# Interface mutations in a helical minibinder against adrenal ferredoxin

The binder covers a mostly acidic helix of adrenal ferredoxin, the neighboring loop that holds cysteines of the iron-sulfur cluster, and a short stretch near the C-terminus. Adrenal ferredoxin is an electron carrier that supplies the enzymes of steroid hormone synthesis. All structures and effects below come from a prediction model's view of the interface; none has been confirmed by experiment.

Target sequence: MYDSEDKITVHFINRDGDKLTAKGKPGDSLLDVVVNNNLDIDGFGACEGTLACSTCHLIFEDHIFEKLDAITDEEMDMLDLAYGLTETSRLGCQICLKKLMDNMTVRVPEAVADARQSIDMSKNS

Starting binder sequence: NRRREEERRRELERLELLIYFATDNIIRFYERARRSGSERAYLFTRQNIDFLEEFTRQYEEVLRQ

Predicted structure:
Amino acid sequence: MYDSEDKITVHFINRDGDKLTAKGKPGDSLLDVVVNNNLDIDGFGACEGTLACSTCHLIFEDHIFEKLDAITDEEMDMLDLAYGLTETSRLGCQICLKKLMDNMTVRVPEAVADARQSIDMSKNS
Amino acid sequence: NRRREEERRRELERLELLIYFATDNIIRFYERARRSGSERAYLFTRQNIDFLEEFTRQYEEVLRQ
């Protein structure tokens, strides 16, 4: 339990352009933030952080990306296959919140939506 | 009951997505491994085959519920 003014706010830009804002604590992964706040990001984190998928792929702002902990070989291998890969991409389940990330914006990549539609069992409505 | 049926359906959908990406990863990484000769790429391809086998096993288990 913390008397916490130290919650960290993260803005997620979903594939449709919606901005989803959520809070987490230092040490929570970005997957934890999505799950704990029930954010409606379709297909996100399917492997539950086990590096068996790239569905937690997020695109970071440059100034945040440069300060992230070094990527491991295991994350790099899985990330390298992610659809919509950019220069500032990481797997969100591997990124744990720090104070420097407060009010950062991350984007959900579009290419996952295309792959999802080709196998998508959910129908709108 | 309806709650159990919904959870079963969501679990099947999650596993179908995992199976799709494991299969896609295997194909794409194997092609890179062939072109580069990279032993690491073959190792990662093998890891995704193991993922596919495990996810498939889980899928079959849920279907039996």
């Amino acid at each position: 339990m913390y008397d916490s003014e130290d919650k960290i706010t993260v803005h997620f830009i979903n594939r449709d352009g919606d901005k989803l804002t959520a809070k987490g604590k230092p040490g929570d992964s970005l997957l934890d933030v999505v799950v704990n706040n029930n954010l409606d990001i379709d297909g996100f984190g399917a492997c539950e952080g086990t590096l068996a998928c790239s569905t937690c792929h997020l695109i970071f702002e440059d100034h945040i990306f440069e300060k992230l902990d070094a990527i491991t070989d295991e994350e790099m291998d899985m990330l390298d296959l992610a659809y919509g890969l950019t220069e500032t991409s990481r797997l969100g389940c591997q990124i744990c919140l720090k104070k420097l990330m407060d009010n950062m914006t991350v984007r959900v990549p579009e290419a996952v939506a295309d792959a999802r539609q080709s196998i998508d069992m959910s129908k709108n409505s | 009951n309806r709650r159990r049926e919904e959870e079963r359906r969501r679990e099947l959908e999650r596993l179908e997505l995992l199976i799709y990406f494991a299969t896609d990863n295997i194909i794409r990484f194997y092609e890179r491994a062939r072109r580069s000769g990279s032993e690491r790429a073959y190792l990662f391809t093998r890891q995704n085959i193991d993922f596919l086998e495990e996810f498939t096993r889980q899928y079959e288990e849920v279907l039996r519920q």

In the starting model, two binder helices faced the target. On helix 1, Arg14, Leu17 and Leu18 lay against the target's loop around Ala46, while Asn25, Arg28, Phe29 and Arg32 met the target's helix around Asp80 and Leu81. On helix 2, Arg40 and Phe44 faced the target's Asp77, and Phe51 and Phe55 rested on its Ala52. This starting design was the first reference, and each candidate was compared with the best design up to that point.

## 1. Arg28 to Lys with Arg32 to Trp

Both mutations lay on helix 1. In the reference, the Arg28 side chain hydrogen-bonded to the backbone of the target's Leu81 and packed against Leu81 and Tyr83, while Arg32 formed a salt bridge with the target's Asp80. The pair was predicted to diminish binding, and the reference was kept. The model did not place the variant reliably, so its new contacts are unknown. Losing the positive charge opposite Asp80 may have contributed, but the two effects cannot be separated.

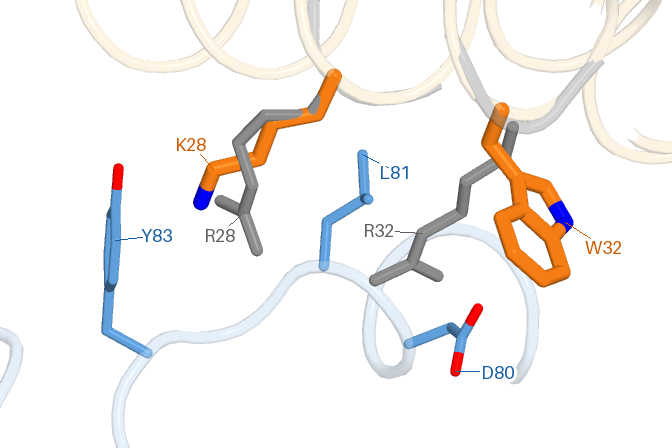
Close-up of Arg28 to Lys and Arg32 to Trp, laid onto the earlier design's pose, with old side chains gray, new ones orange and the target's Asp80, Leu81 and Tyr83 blue. The close-ups each come from a single predicted structure, whose polar contacts are dashed; the text goes by what most predictions agree on, which may be fewer bonds.

## 2. Asn25 to Ile

Asn25, in the middle of helix 1, packed against the target's Leu81. Replacing it with isoleucine exchanged a polar side chain for a greasy one beside a greasy neighbor. Binding was predicted to be weaker, and the reference stayed in place. No dependable arrangement of the new side chain emerged, and the known contacts do not explain the result.

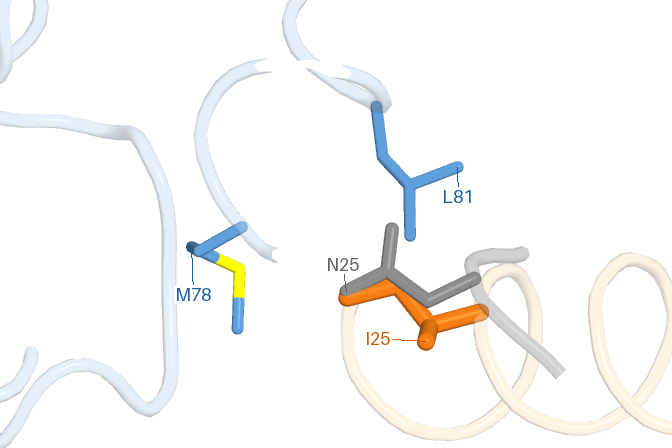
Close-up of Asn25 to Ile, with the target's Met78 and Leu81.

## 3. Arg32 to Met with Phe44 to Ser

Arg32 again supplied the salt bridge to the target's Asp80. Phe44, on helix 2, packed against the target's Asp77, Met78 and Leu81. Together the mutations were predicted to diminish binding, so neither was carried forward. The modelled interface was too uncertain to read contacts from. One mutation removed a charge and the other a large aromatic surface; either loss, or both, could be responsible.

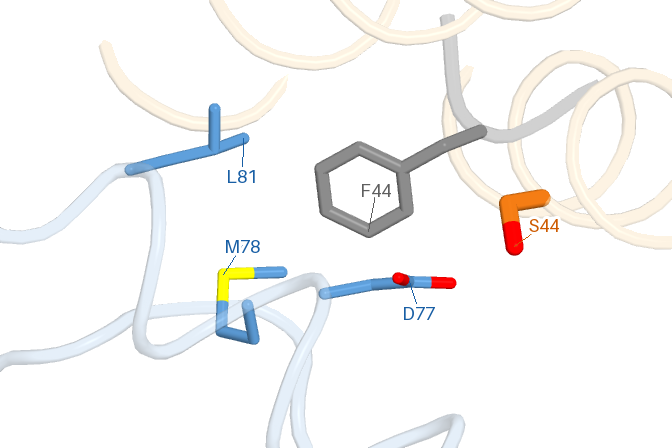
Close-up of Phe44 to Ser, with the target's Asp77, Met78 and Leu81.

## 4. Phe21 to Leu

Phe21 sat on helix 1 and packed against the target's Thr55. The mutation kept the position hydrophobic but made it smaller and removed the ring. It was predicted to boost binding, and the Leu21 design became the reference. Leu21 made only light contact with the target's Thr55 and Val112. Those contacts do not account for the gain, though a less bulky side chain may simply fit more easily here.

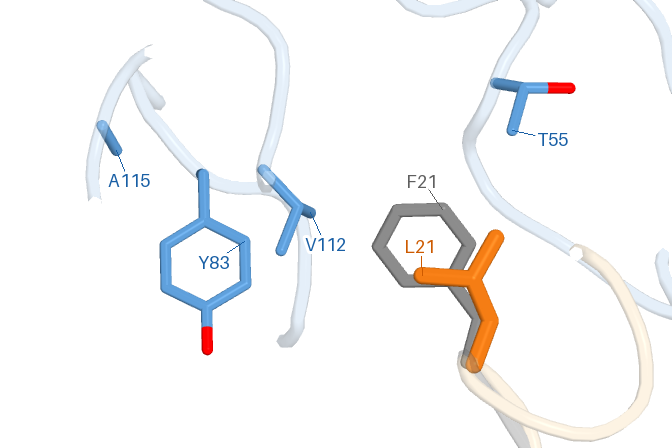
Close-up of Phe21 to Leu, with the target's Thr55, Tyr83, Val112 and Ala115.

## 5. Leu21 to Glu with Asn25 to Met

This candidate altered two helix 1 positions: Leu21, lightly touching the target's Thr55 and Val112, and Asn25, packed against its Leu81. The combination was predicted to diminish binding strongly, and the reference was unchanged. Its contacts could not be resolved with confidence. A negative charge at position 21, near Val112 and on a largely acidic target surface, is a plausible problem, but the methionine's share is unknown.

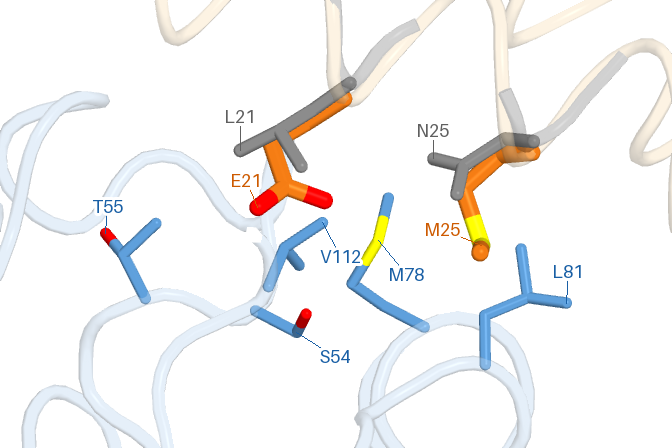
Close-up of Asn25 to Met and Leu21 to Glu, laid onto the earlier design's pose, with the target's Ser54, Thr55, Met78, Leu81 and Val112.

## 6. Arg40 to Asn

Arg40, near the start of helix 2, formed a salt bridge with the target's Asp77. Asparagine is shorter and carries no charge. This single mutation was predicted to cause a large drop in binding, and Arg40 was retained. Although the variant's own interface could not be trusted in detail, the loss of a positive charge facing an acidic residue offers a likely reason.

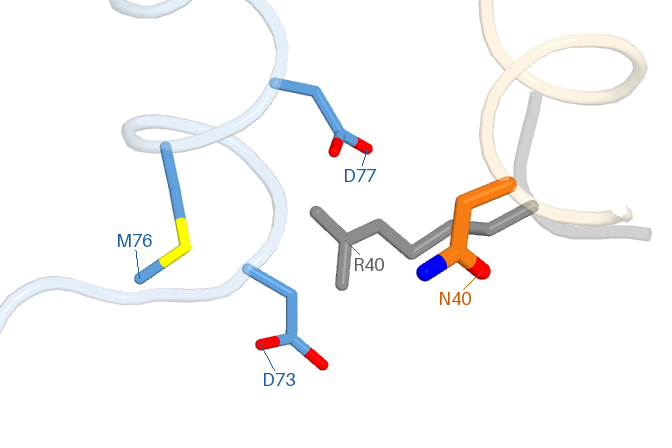
Close-up of Arg40 to Asn, laid onto the earlier design's pose, with the target's Asp73, Met76 and Asp77.

## 7. Asp24 to Ile with Asn25 to Phe

Asp24 hydrogen-bonded to the target's Tyr83, and its neighbor Asn25 packed against Leu81. Both polar residues were replaced by hydrophobic ones. Predicted binding fell sharply, leaving the reference as it was. No new contacts could be assigned securely. The isoleucine could not have kept the hydrogen bond through its side chain, but how much that mattered, compared with the change at position 25, remains open.

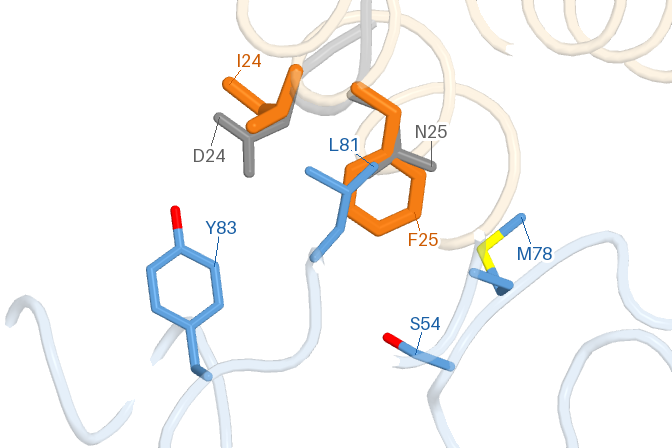
Close-up of Asn25 to Phe and Asp24 to Ile, laid onto the earlier design's pose, with the target's Ser54, Met78, Leu81 and Tyr83.

## 8. Arg14 to Lys with Phe51 to Leu

The side chain of Arg14, on helix 1, hydrogen-bonded to the backbone of the target's Ala46 and packed on that residue. Phe51, on helix 2, packed on the target's Ala52. The two mutations together were predicted to diminish binding by a wide margin, and both original residues remained. The model gave no trustworthy view of the replacements. Lysine kept the charge and leucine kept the greasiness, so neither property alone was enough to preserve the interface.

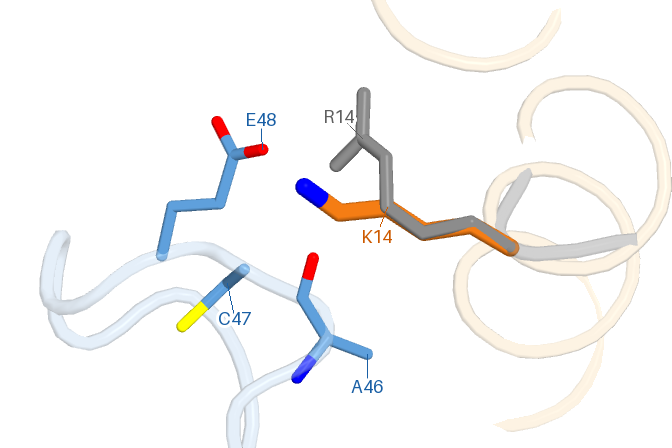
Close-up of Arg14 to Lys, laid onto the earlier design's pose, with the target's Ala46, Cys47 and Glu48.

## 9. Phe44 to Gln

Phe44 still packed against the target's Asp77, Met78 and Leu81. Glutamine offered a polar but uncharged alternative. The mutation was predicted to diminish binding, and Phe44 was kept. Gln44 made only slight contact with the target's Glu74 and Asp77. Elsewhere, Asn25 gained packing on Met78, Phe29 gained packing on Asp77, and Arg32 gained a salt bridge with Asp77, while Asp24 lost its hydrogen bond to Tyr83. Gln44 probably gave up the aromatic contact without supplying a charge to suit its acidic neighbors.

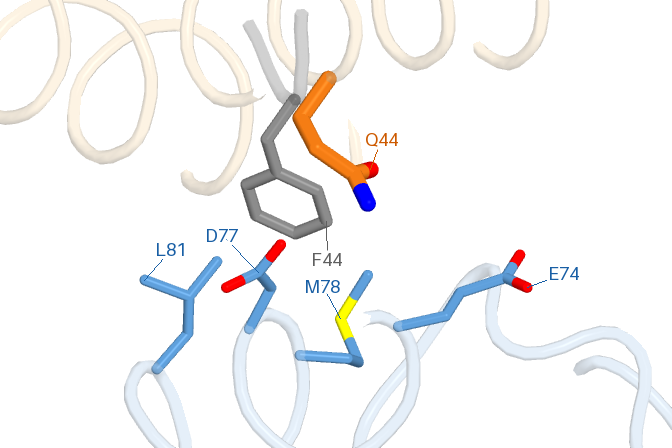
Close-up of Phe44 to Gln, with the target's Glu74, Asp77, Met78 and Leu81.

## 10. Phe51 to Ile

Phe51 packed on the target's Ala52. Isoleucine is also hydrophobic, but lacks the aromatic ring. On its own this mutation was predicted to weaken binding greatly, and the reference was retained. The position of the new side chain was not reliably defined. The result suggests that the broad, flat phenylalanine suits this site better than a smaller aliphatic group.

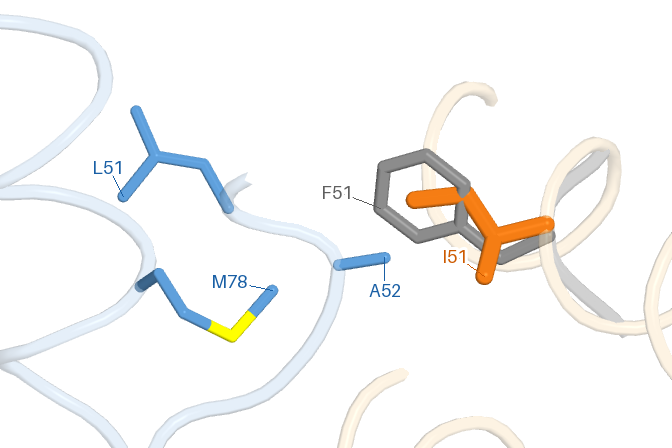
Close-up of Phe51 to Ile, laid onto the earlier design's pose, with the target's Leu51, Ala52 and Met78.

## 11. Phe44 to Arg

At position 44, the phenylalanine packed against the target's Asp77, Met78 and Leu81 was replaced by a long, positively charged arginine. The mutation was predicted to boost binding, and the design with Leu21 and Arg44 became the reference. Arg44 packed on the target's Glu74 and Asp77 and formed a salt bridge with Asp77. The binder also shifted: Asn25 gained packing on Met78, and Phe29 on Asp77 and Met78, while Asp24 and Arg28 lost contacts with Tyr83. Opposite charges offer the simplest explanation for the gain.

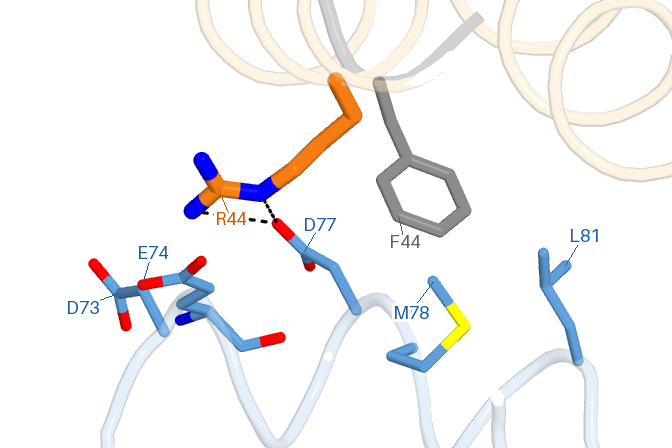
Close-up of Phe44 to Arg, with the target's Asp73, Glu74, Asp77, Met78 and Leu81.

## 12. Arg32 to Lys with Arg40 to Lys

Both mutations preserved positive charge. Arg32 formed a salt bridge with the target's Asp80; Arg40 now packed on Asp73 and formed salt bridges with Asp73 and Asp77. The pair was predicted to diminish binding, so both arginines stayed. Lys32 kept its salt bridge, whereas Lys40 held on to Asp77 but no longer engaged Asp73. Leu21 gained packing on Val112, and Arg44 lost packing on Glu74. The narrower reach of Lys40 across the acidic helix is a possible cause, though the mutations were not tested apart.

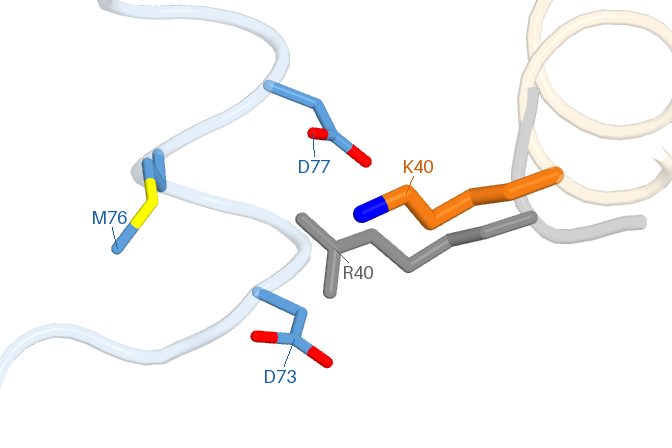
Close-up of Arg40 to Lys, with the target's Asp73, Met76 and Asp77.

## 13. Asn48 to Asp

Asn48, on helix 2, lightly touched the target's Ala52 and Met78. Aspartate is similar in size but negatively charged. The mutation was predicted to diminish binding strongly, and Asn48 remained. Asp48 kept only a faint contact with Met78. Arg40 lost its salt bridge with Asp73, and Arg44 lost packing on Glu74 and Asp77, although its side chain gained a hydrogen bond to the backbone of Leu51. An added negative charge probably suits this acidic surface poorly.

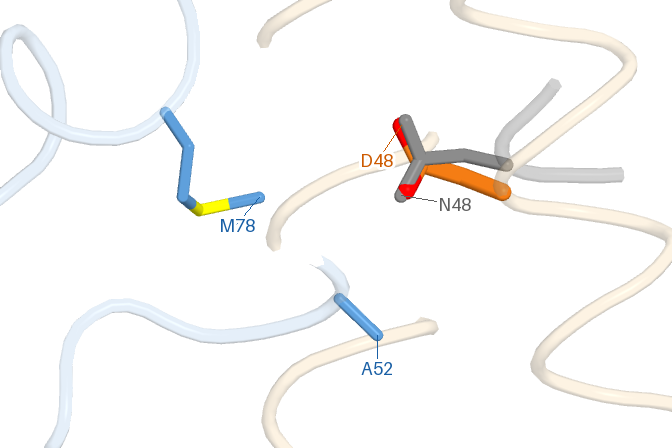
Close-up of Asn48 to Asp, with the target's Ala52 and Met78.

## 14. Ala41 to Leu with Asn48 to Gln

Ala41, on helix 2, had no steady contact with the target, and Asn48 only grazed Ala52 and Met78. Both side chains were lengthened. The pair was predicted to boost binding and became part of the reference, joining Leu21 and Arg44. Leu41 packed on the target's Asp77, and the Gln48 side chain hydrogen-bonded to the backbone of Ala52. Arg32 gained packing on Leu81, while Asn25 lost its contact with Met78. Greater reach at both sites may have helped, but the credit cannot be divided.

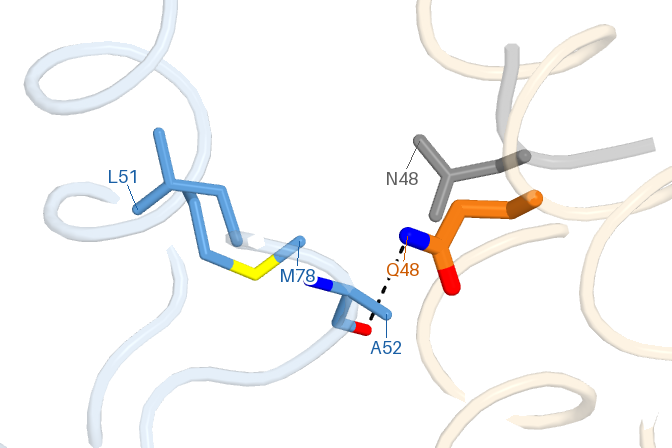
Close-up of Asn48 to Gln, with the target's Leu51, Ala52 and Met78.

## 15. Phe29 to Ile

Phe29, on helix 1, packed across the target's Asp77, Met78 and Leu81. Isoleucine kept the hydrophobic character with less surface. Binding was predicted to decrease, and Phe29 was retained. Ile29 touched only Leu81 among those residues. Arg14 also lost a salt bridge with Glu48, Arg32 its packing on Leu81, and Leu41 its packing on Asp77. The smaller side chain probably covered too little of the target's helix.

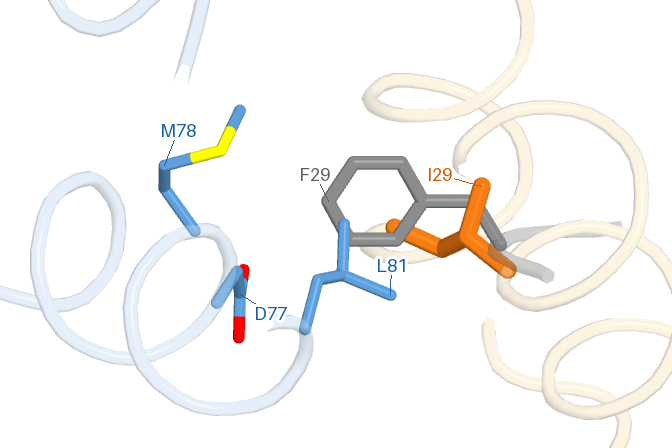
Close-up of Phe29 to Ile, with the target's Asp77, Met78 and Leu81.

## 16. Phe29 to Ala

The same phenylalanine, spanning the target's Asp77, Met78 and Leu81, was cut back to a single methyl group. The mutation was predicted to diminish binding, and the reference was again unchanged. Ala29 made only marginal contact with Leu81, and the binder moved on the target. Leu21 gained packing on Val112, but Arg32 lost Leu81, Leu41 lost Asp77, and Arg44 lost its packing on Glu74. Loss of hydrophobic surface is the likely reason.

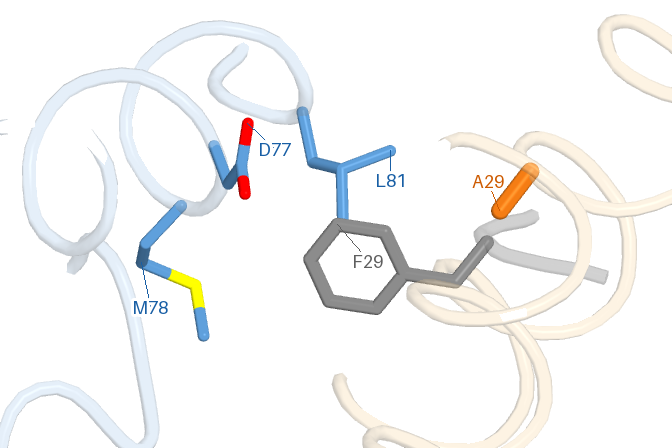
Close-up of Phe29 to Ala, with the target's Asp77, Met78 and Leu81.

## Final design

The best design was the reference set by candidate 14, which carries Leu21, Leu41, Arg44 and Gln48. It was predicted to bind much better than the starting design, with a confidently modelled interface.

Final binder sequence: NRRREEERRRELERLELLIYLATDNIIRFYERARRSGSERLYLRTRQQIDFLEEFTRQYEEVLRQ

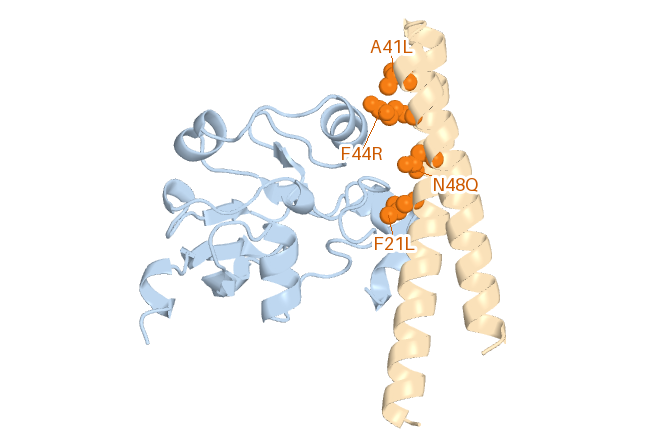
The whole final complex, with the target pale blue, the binder pale orange, and the side chains that differ from the start shown as orange spheres.

## What this target wants from a binder

The predictions favor positive charge on helix 2 facing the target's acidic helix. Arg40 engages Asp73 and Asp77, and replacing it with neutral asparagine was predicted to be costly; lysine there was tested only alongside another mutation, and that pair also lost ground. At position 44, arginine was favored over phenylalanine, while uncharged glutamine was not. Arg32 appears useful too, but it was never changed alone.

Aromatic side chains are favored at two positions. Phe29 spans Asp77, Met78 and Leu81, and both smaller replacements were unfavorable. Phe51 rests on Ala52, where isoleucine was strongly unfavorable; leucine also fared badly, though paired with a change at Arg14. Aromatic bulk was not helpful everywhere, since leucine was favored over phenylalanine at position 21.

At position 48, a neutral polar side chain able to reach the backbone of Ala52 looks suitable. Glutamine did well there together with Leu41, whereas aspartate was unfavorable by itself. Asn25 is best left alone: isoleucine was unfavorable, and the candidates with methionine or phenylalanine were worse still, though each carried a second mutation.

The predictions advise against adding negative charge near the acidic helix, trimming Phe29 or Phe51, and neutralizing Arg40. Arg14, Leu18, Tyr20, Arg28 and Phe55 also touch the target in the final model, but none was tested alone, so their individual importance remains unsettled.